Mutating a minibinder against a Verrucomicrobiae polysaccharide export protein

The surface this binder covered was mostly beta strand, with exposed hydrophobic side chains and a tyrosine bordered by polar groups and arginines. It belongs to a polysaccharide biosynthesis/export family protein from Verrucomicrobiae, and the binder was a helical design of 69 residues.

Target sequence: MAASQADNGTIKVGDELELFVTEDPVFNGRYLVRERGDIIIPDIGRIQLQGLNVESAERRVESRLEQGQIKDATVILDRIRDTGPGPAVAGASRMLVYMTGAVQKPGQHMLTVPEGRPLGVYEAILISGGTGRFADEQKVHVLRMDAKRVRHRIPVNIKLIRQGETPDPAIGQGDVVVVPEKVFGF

Starting binder: SDIAARLNPEQLKVYLAYKKPIRAREVDSYVAQIIEVEESEDVDEARLDRLFGELFEVMGLMREDAALQ

Folding the sequences together gives this model.
């Protein structure tokens, strides 16, 4: 089962909020909670909402509107957990990884990680353009230095991952993915 | 961070475009050396520790450069 965030009644990154301002309908609409935990209301600016319950978020939006042109703002804010087909601004976490060897696009890649799940190594390779000609997909490995400055060489067998035989291990910030070429007899 | 305070956005763009291929060459060189050490008959663990340290210092610099954009 995918590890999704349980609903604890607080506003999270990626939530879409439906805002109603009784005094001025120009502010009514849907607002995305961006990666930084804020929403942007035109002409008002950024309002930090992540971590607040709905009632506290209403008070904060009311306060910001009252610093502008609305004297006594009444804000009704609904959190839309099951987002509809409306557009959402991307705000997921980003990580930098490096792809080298038999890959289509060698070099650094800034990858977007959806909130609530890890990005896999094989998934990262695909997003970065996939393996190249003569890639030895069974001998891929990841070079990693962890927070304790311990080095790791993590073997990754893409063929087994693609076949569903092993899970796709998580990629991390700063990882270097090495895709060797197959050895041809000479 | 001092670089962001000293350069306007266009100068910063030029600076970062200059640094990007330099960083890539450094990473590729350290990766190649790591592979060579790992494929040797007697793996020199101390050399491998040093090479990883240098590789991931460059990776850190790449991350800092990316954050300036």
């Amino acid at each position: 089962m995918a590890a999704s965030q349980a609903d604890n009644g607080t506003i999270k990154v990626g939530d879409e909020l439906e805002l109603f301002v009784t005094e001025d309908p120009v502010f009514n609409g849907r607002y995305l909670v961006r990666e930084r935990g804020d929403i942007i209301i035109p002409d008002i600016g950024r309002i930090q909402l992540q971590g607040l319950n709905v009632e506290s978020a209403e008070r904060r939006v009311e306060s910001r509107l009252e610093q502008g042109q609305i004297k006594d703002a009444t804000v009704i804010l609904d959190r839309i957990r099951d987002t509809g087909p409306g557009p959402a601004v991307a705000g997921a976490s980003r990580m930098l990884v490096y792809m080298t060897g038999a890959v289509q696009k060698p070099g650094q890649h800034m990858l977007t990680v959806p909130e609530g799940r890890p990005l896999g190594v094989y998934e990262a390779i695909l997003i970065s353009g996939g393996t190249g000609r003569f890639a030895d997909e069974q001998k891929v490995h990841v070079l990693r230095m962890d927070a304790k400055r311990v080095r790791h060489r993590i073997p990754v067998n893409i063929k087994l991952i693609r076949q569903g035989e092993t899970p796709d291990p998580a990629i991390g910030q700063g990882d270097v993915v090495v895709v060797p070429e197959k050895v041809f007899g000479f | 961070s001092d670089i962001a305070a000293r350069l306007n956005p266009e100068q910063l763009k030029v600076y970062l475009a200059y640094k990007k291929p330099i960083r890539a060459r450094e990473v590729d060189s350290y990766v190649a050396q790591i592979i060579e050490v790992e494929e040797s008959e007697d793996v020199d663990e101390a050399r491998l520790d040093r090479l990883f340290g240098e590789l991931f210092e460059v990776m850190g610099l790449m991350r800092e450069d990316a954050a300036l954009q």

Every structure and binding change here was computed, and none was measured. Each variant was made from the best design so far, which I call the template, and all mutations were in the binder.

1. According to the prediction, D49L+G53A made the binder far worse at holding the target. In helix 3, Asp49 had formed a salt bridge with target Arg151, while Gly53 had grazed target Met145 and Arg149. The variant could not be placed reliably. Leucine cannot replace that charge pairing, a plausible cause, though this variant did not separate the mutations.

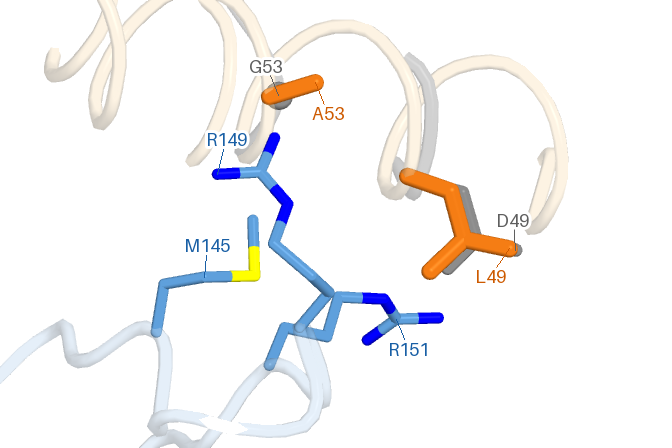
D49L+G53A near target Met145, Arg149 and Arg151, with old side chains gray, new ones orange and target residues blue. Dashes in these pictures mark polar contacts in a single prediction; a bond that most other predictions lack is treated as absent in the text.

2. The short version for K20E+A24S: better predicted binding. In helix 2, Lys20 had only rested against target Gln108, whereas Glu20 also hydrogen bonded to it, as a carboxylate can with an amide. Ser24 kept alanine's packing and backbone hydrogen bond to target Tyr98. The added bond may explain the gain, and both mutations entered the template.

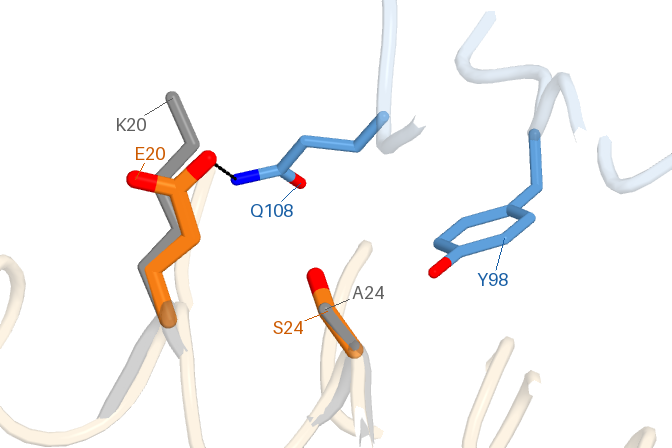
K20E+A24S beside target Tyr98 and Gln108.

3. A4M+F52I, applied to this template, yielded a far looser binder in the model. Ala4 in helix 1 had no steady contact, but Phe52 in helix 3 had lain against target Leu143 and Arg151. No dependable complex emerged. I suspect the shorter, branched isoleucine could not cover what the flat ring had.

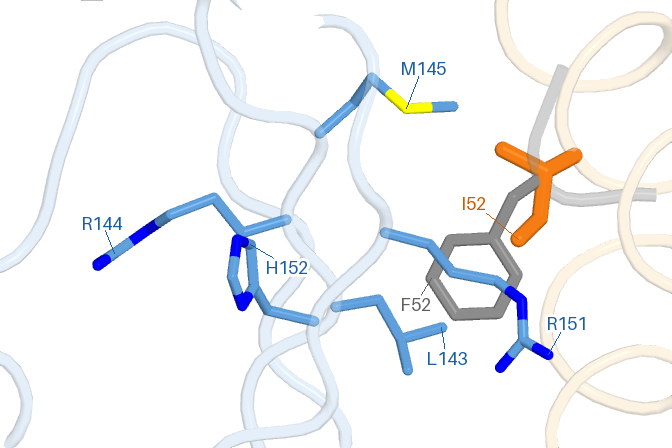
F52I with target Leu143, Met145 and Arg151.

4. Honestly, the F52W+M59S mutant looked like a big step backward in predicted binding. Trp52 kept the old ring's partners and added target Arg144 and Met145. Met59 in helix 3 had covered target Tyr98, Gly174 and Val176, whereas Ser59 touched target Leu96 and hydrogen bonded to target Gln173. The binder shifted, and its Ser24 left target Tyr98 for Gln108. Either the bulkier ring or the lost methionine packing could have been responsible.

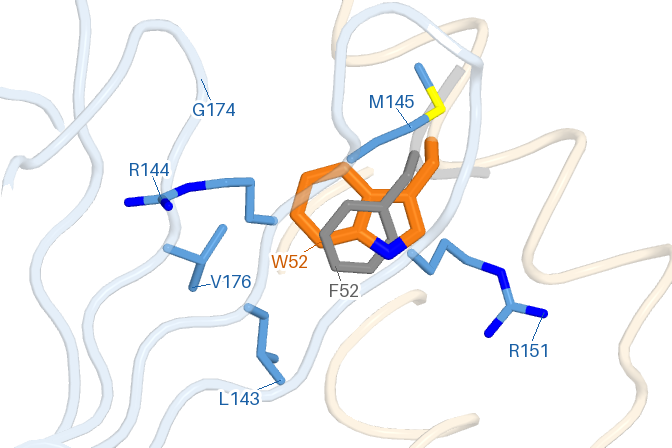
F52W among target Leu143, Arg144, Met145 and Arg151.

5. The prediction had L7F+L55I holding the target far less well. Leu7, in a binder loop, had no steady partner, and Phe7 reached target Ile76. However, Leu55 in helix 3 had sat against target Leu143 and Val176, and Ile55 only brushed the valine. The binder moved, and its Asp28 lost a hydrogen bond to target Thr100. Isoleucine branches closer to the backbone, so it may have fitted this patch poorly.

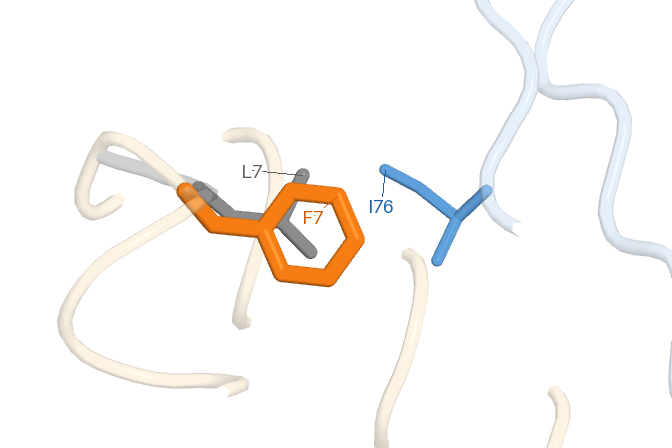
L7F beside target Ile76.

6. In short, F52Y+R63M was predicted to bind better. Tyr52 preserved the ring's contacts with target Leu143 and Arg151. Late in helix 3, Arg63 had touched target Gln173, and Met63 added target Leu96 and Gly174. A flexible, uncharged chain may suit that partly hydrophobic spot, although the tyrosine could also have contributed. Both were carried forward.

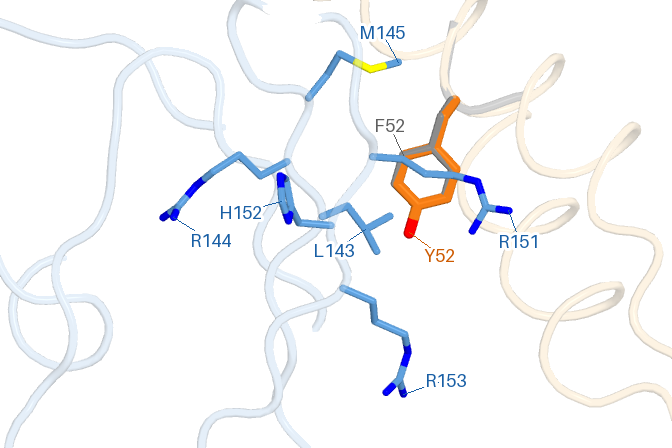
F52Y with target Leu143, Arg151 and Arg153.

7. Applying L48Y+M62H gave a binder predicted to be far looser. In helix 3, Leu48 had leaned on target Arg151, and Met62 on target Tyr98 and Gln108. The model found no convincing placement, so there were no new contacts to inspect. Both mutations put rigid rings where more adaptable nonpolar chains had been, and either might have spoiled the fit.

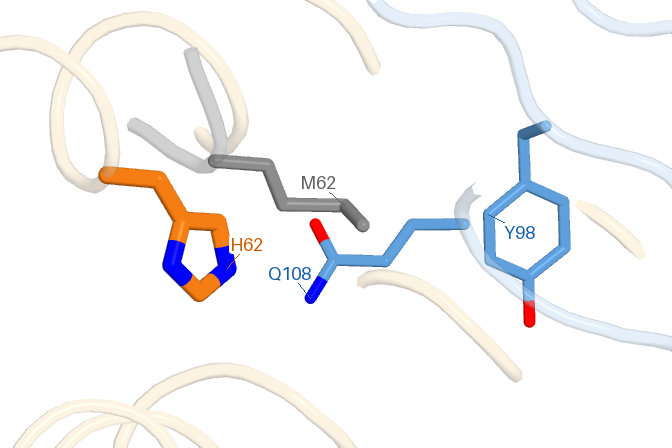
M62H beside target Tyr98 and Gln108.

8. Frankly, the D2S+G53A mutant looked like a wash in the model. Binder position 2 had no steady contact either way, and Ala53 skimmed target Met145 much as glycine had. The template stayed unchanged. Tolerance of G53A here pointed toward D49L as the trouble in variant 1, albeit on a different template.

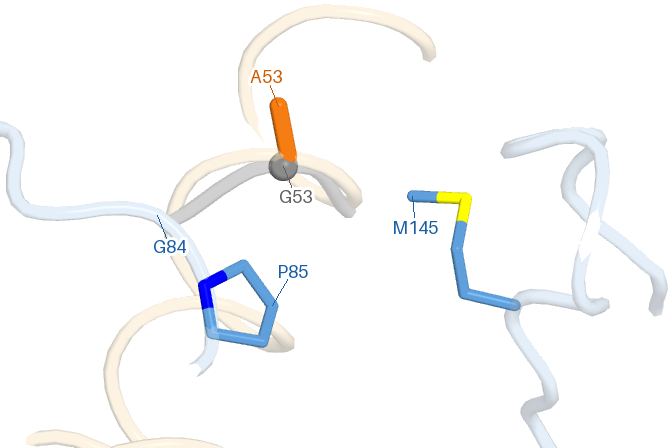
G53A near target Gly84, Pro85 and Met145.

9. By the prediction, R6F+E57K made the binder better at holding the target. Arg6 in helix 1 had formed salt bridges with target Glu58 and Glu62 and a hydrogen bond to the backbone of target Val75, but sat near the like charge of target Arg59. Phe6 merely grazed target Glu55. In helix 3, Glu57 had made only glancing contacts, while Lys57 paired with target Glu16 and packed against target Asp82. Binder Phe56 and Leu61 also gained target Pro85 and Ile80, respectively. A positive charge plausibly suited this acidic patch, though neither mutation was tested alone. Both joined the template.

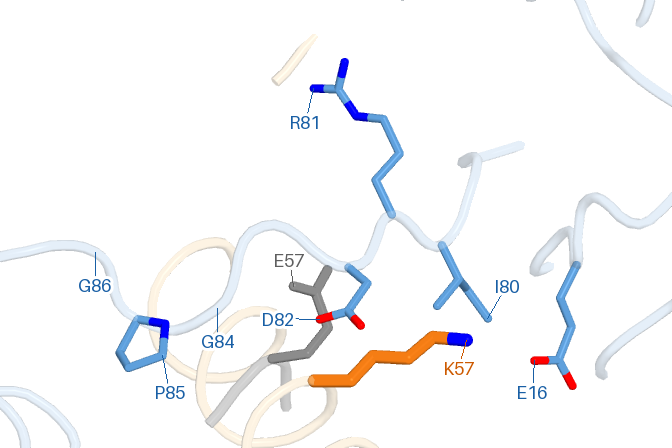
E57K with target Glu16, Arg81 and Asp82.

10. The short version for L7F+G53A: little predicted change. Binder Leu7 by now touched target Ile76, and Phe7 did the same, while Ala53 stayed at the fringe of target Met145. Neither was kept. The result made L55I the stronger suspect in variant 5.

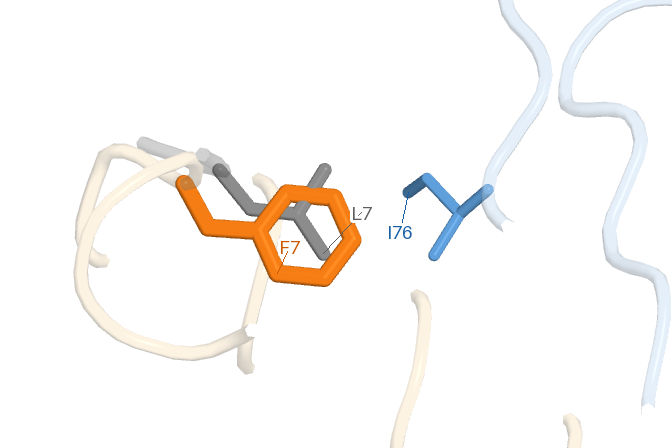
L7F next to target Ile76.

11. Y15S+L55I, applied to the template, yielded a looser predicted binder. Tyr15 in helix 2 had covered target Phe20 and Ile76, and serine held neither. Ile55 made only faint contact with target Leu143 and Val176, where leucine had packed properly. Both mutations thinned the hydrophobic contact, so both may have cost something.

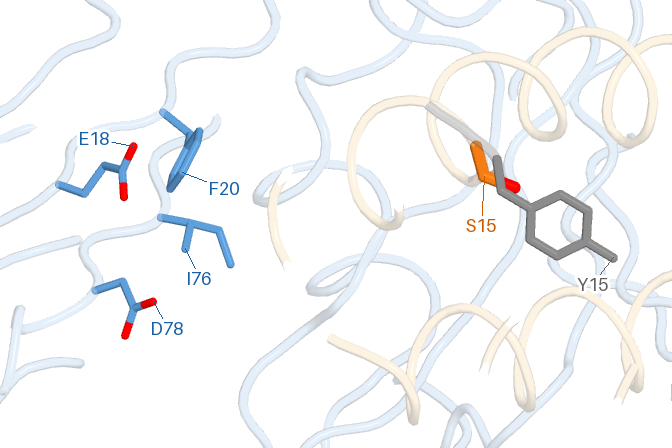
Y15S near target Phe20 and Ile76.

12. Honestly, Y18D+L55Y looked like a large step backward in the computation. Tyr18 in helix 2 had rested on target Phe20 and Asn28, while Asp18 only brushed target Pro25 and Asn28. Tyr55 kept target Val176 and hydrogen bonded to the backbone of target Gly174, but lost target Leu143. The binder shifted, and its Arg23 lost a salt bridge to target Glu18. New hydrogen bonds apparently did not make up for the disturbed fit.

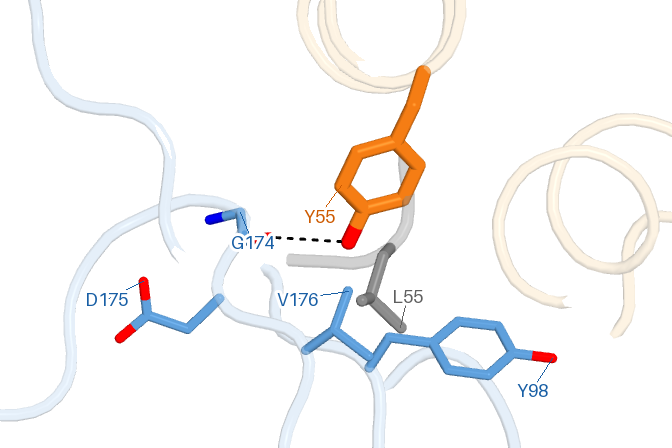
L55Y with target Tyr98, Gly174 and Val176.

13. According to the prediction, I3F+V27M left the binder no better or worse at holding the target. Phe3 in helix 1 kept isoleucine's contacts with target Ile76 and Asp78, and Met27 in helix 2 kept valine's with target Tyr98. Binder Met59 traded target Tyr98 and Val176 for Leu96 and Val97. The extra bulk seemed to buy nothing and was not retained.

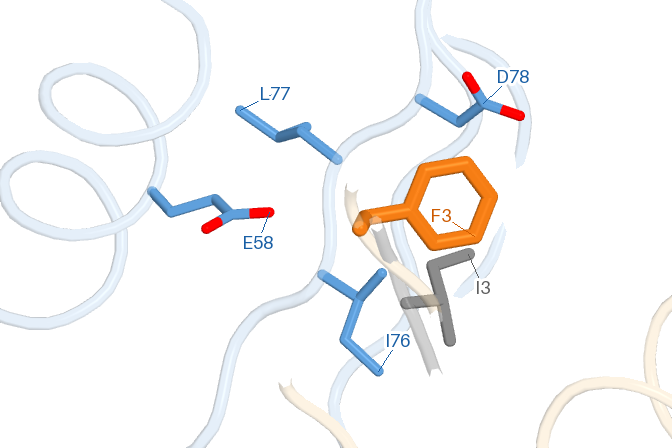
I3F beside target Ile76 and Asp78.

14. In brief, S1H+E26L was predicted to bind worse. The binder's terminal Ser1 had hardly reached target Asp78, and histidine found no steady partner. Glu26 in helix 2 had formed a salt bridge with target Arg30, which leucine could not replace. The binder moved, taking its Ile3 and Leu7 off target Ile76. The lost charge pair seems the likelier cause.

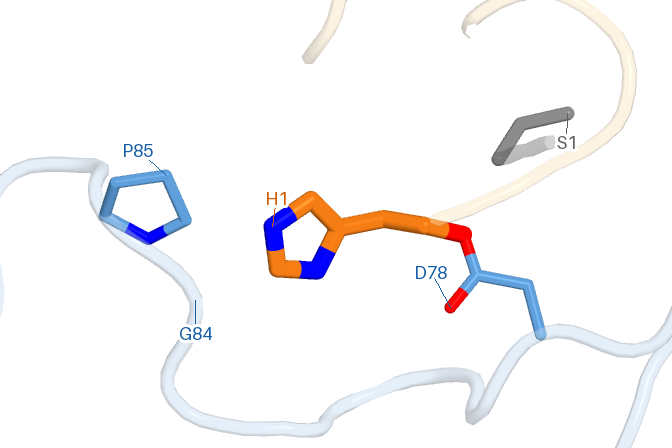
S1H with target Asp78, Gly84 and Pro85.

15. Introducing K19R+Y52E produced a looser binder in the model. Arg19 in helix 2 turned a faint contact with target Glu18 into a salt bridge. Glu52 formed one with target Arg151 but gave up target Leu143, and binder Glu45 and Leu48 lost their hold on that arginine. The glutamate may have competed with an existing partner while removing useful ring packing.

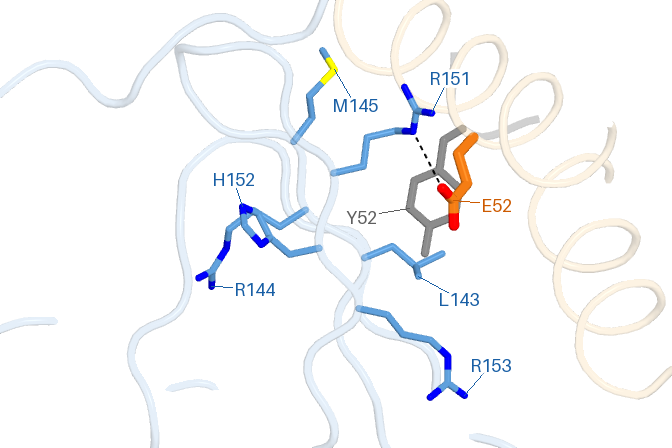
Y52E among target Leu143, Arg151 and Arg153.

16. Frankly, the L55K+A66G mutant looked like a major setback for predicted binding. Leu55 had nestled against target Leu143 and Val176, while Ala66, near the end of helix 3, had skimmed target Leu96 and Met110. No reliable binding arrangement was found. Burying a charge on a hydrophobic patch was probably costly, and glycine may also have loosened the helix.

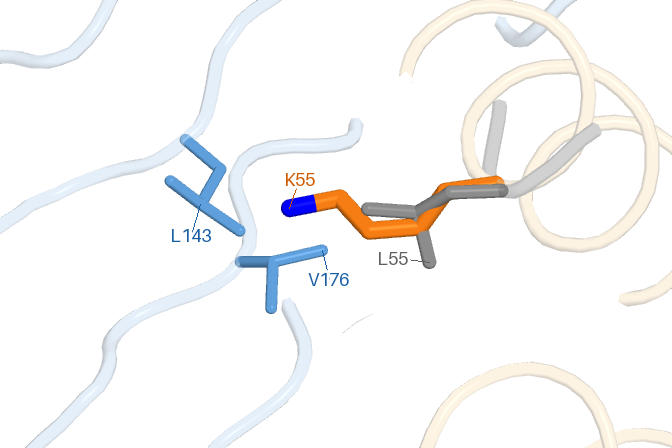
L55K beside target Leu143 and Val176.

17. The prediction had E20G+L61F holding the target less well. Binder Glu20 by then only grazed target Gln108, and Leu61 in helix 3 lay against target Ile80. Neither replacement kept a steady contact. The binder shifted, and its Tyr18 left target Phe20 and Asn28. A helix weakened by glycine or a poorly fitting ring could explain this, but the contacts did not settle which.

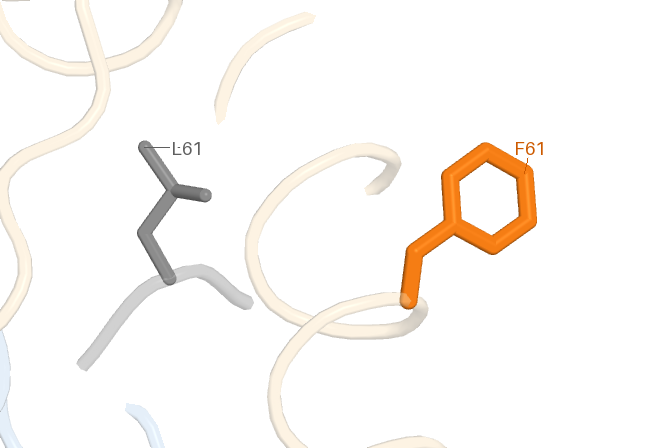
L61F, with no target residue close enough to be drawn.

The best design was variant 9, which carried R6F+K20E+A24S+F52Y+E57K+R63M. It was predicted to bind far better than the start, with a confidently modelled interface.

Final binder: SDIAAFLNPEQLKVYLAYKEPIRSREVDSYVAQIIEVEESEDVDEARLDRLYGELFKVMGLMMEDAALQ

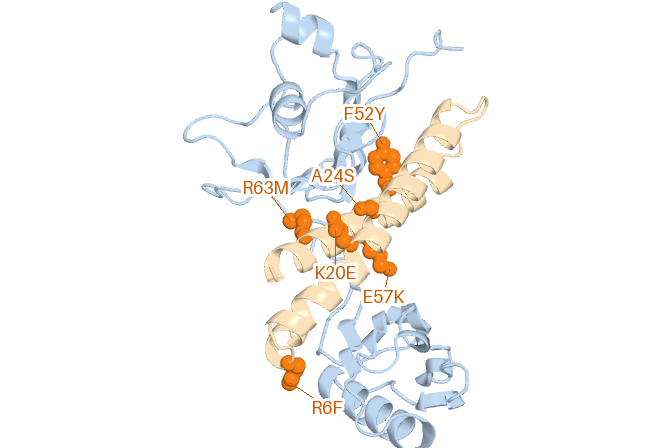
The whole final complex, with the target pale blue, the binder pale orange and side chains that differ from the start as orange spheres.

For this target, the predictions favored a hydrophobic face on helix 3. That meant phenylalanine or tyrosine at binder position 52 over target Leu143 and Arg151, and leucine at 55 over target Leu143 and Val176, with binder Phe56 alongside. Binder methionines at 59, 62 and 63 covered the area around target Tyr98, Leu96 and Gln173. On helix 2, the best design kept Tyr15 and Tyr18 against target Phe20, and hydrogen bonds from its Asp28 and the backbone of its Ser24 to target Tyr98.

Around that core, the predictions favored complementary charges: binder Glu45 and Asp49 for target Arg151, Glu38 for target Arg153, Glu26 for target Arg30, Arg23 for target Glu18, and Lys57 for target Glu16. They argued against replacing binder Leu55, removing the rings at 15, 18 or 52, and swapping the acids at 26 or 49 for leucine. Since the mutations came in pairs, these preferences remain inferences, but a new polar contact repeatedly failed to rescue predicted binding when existing packing was lost.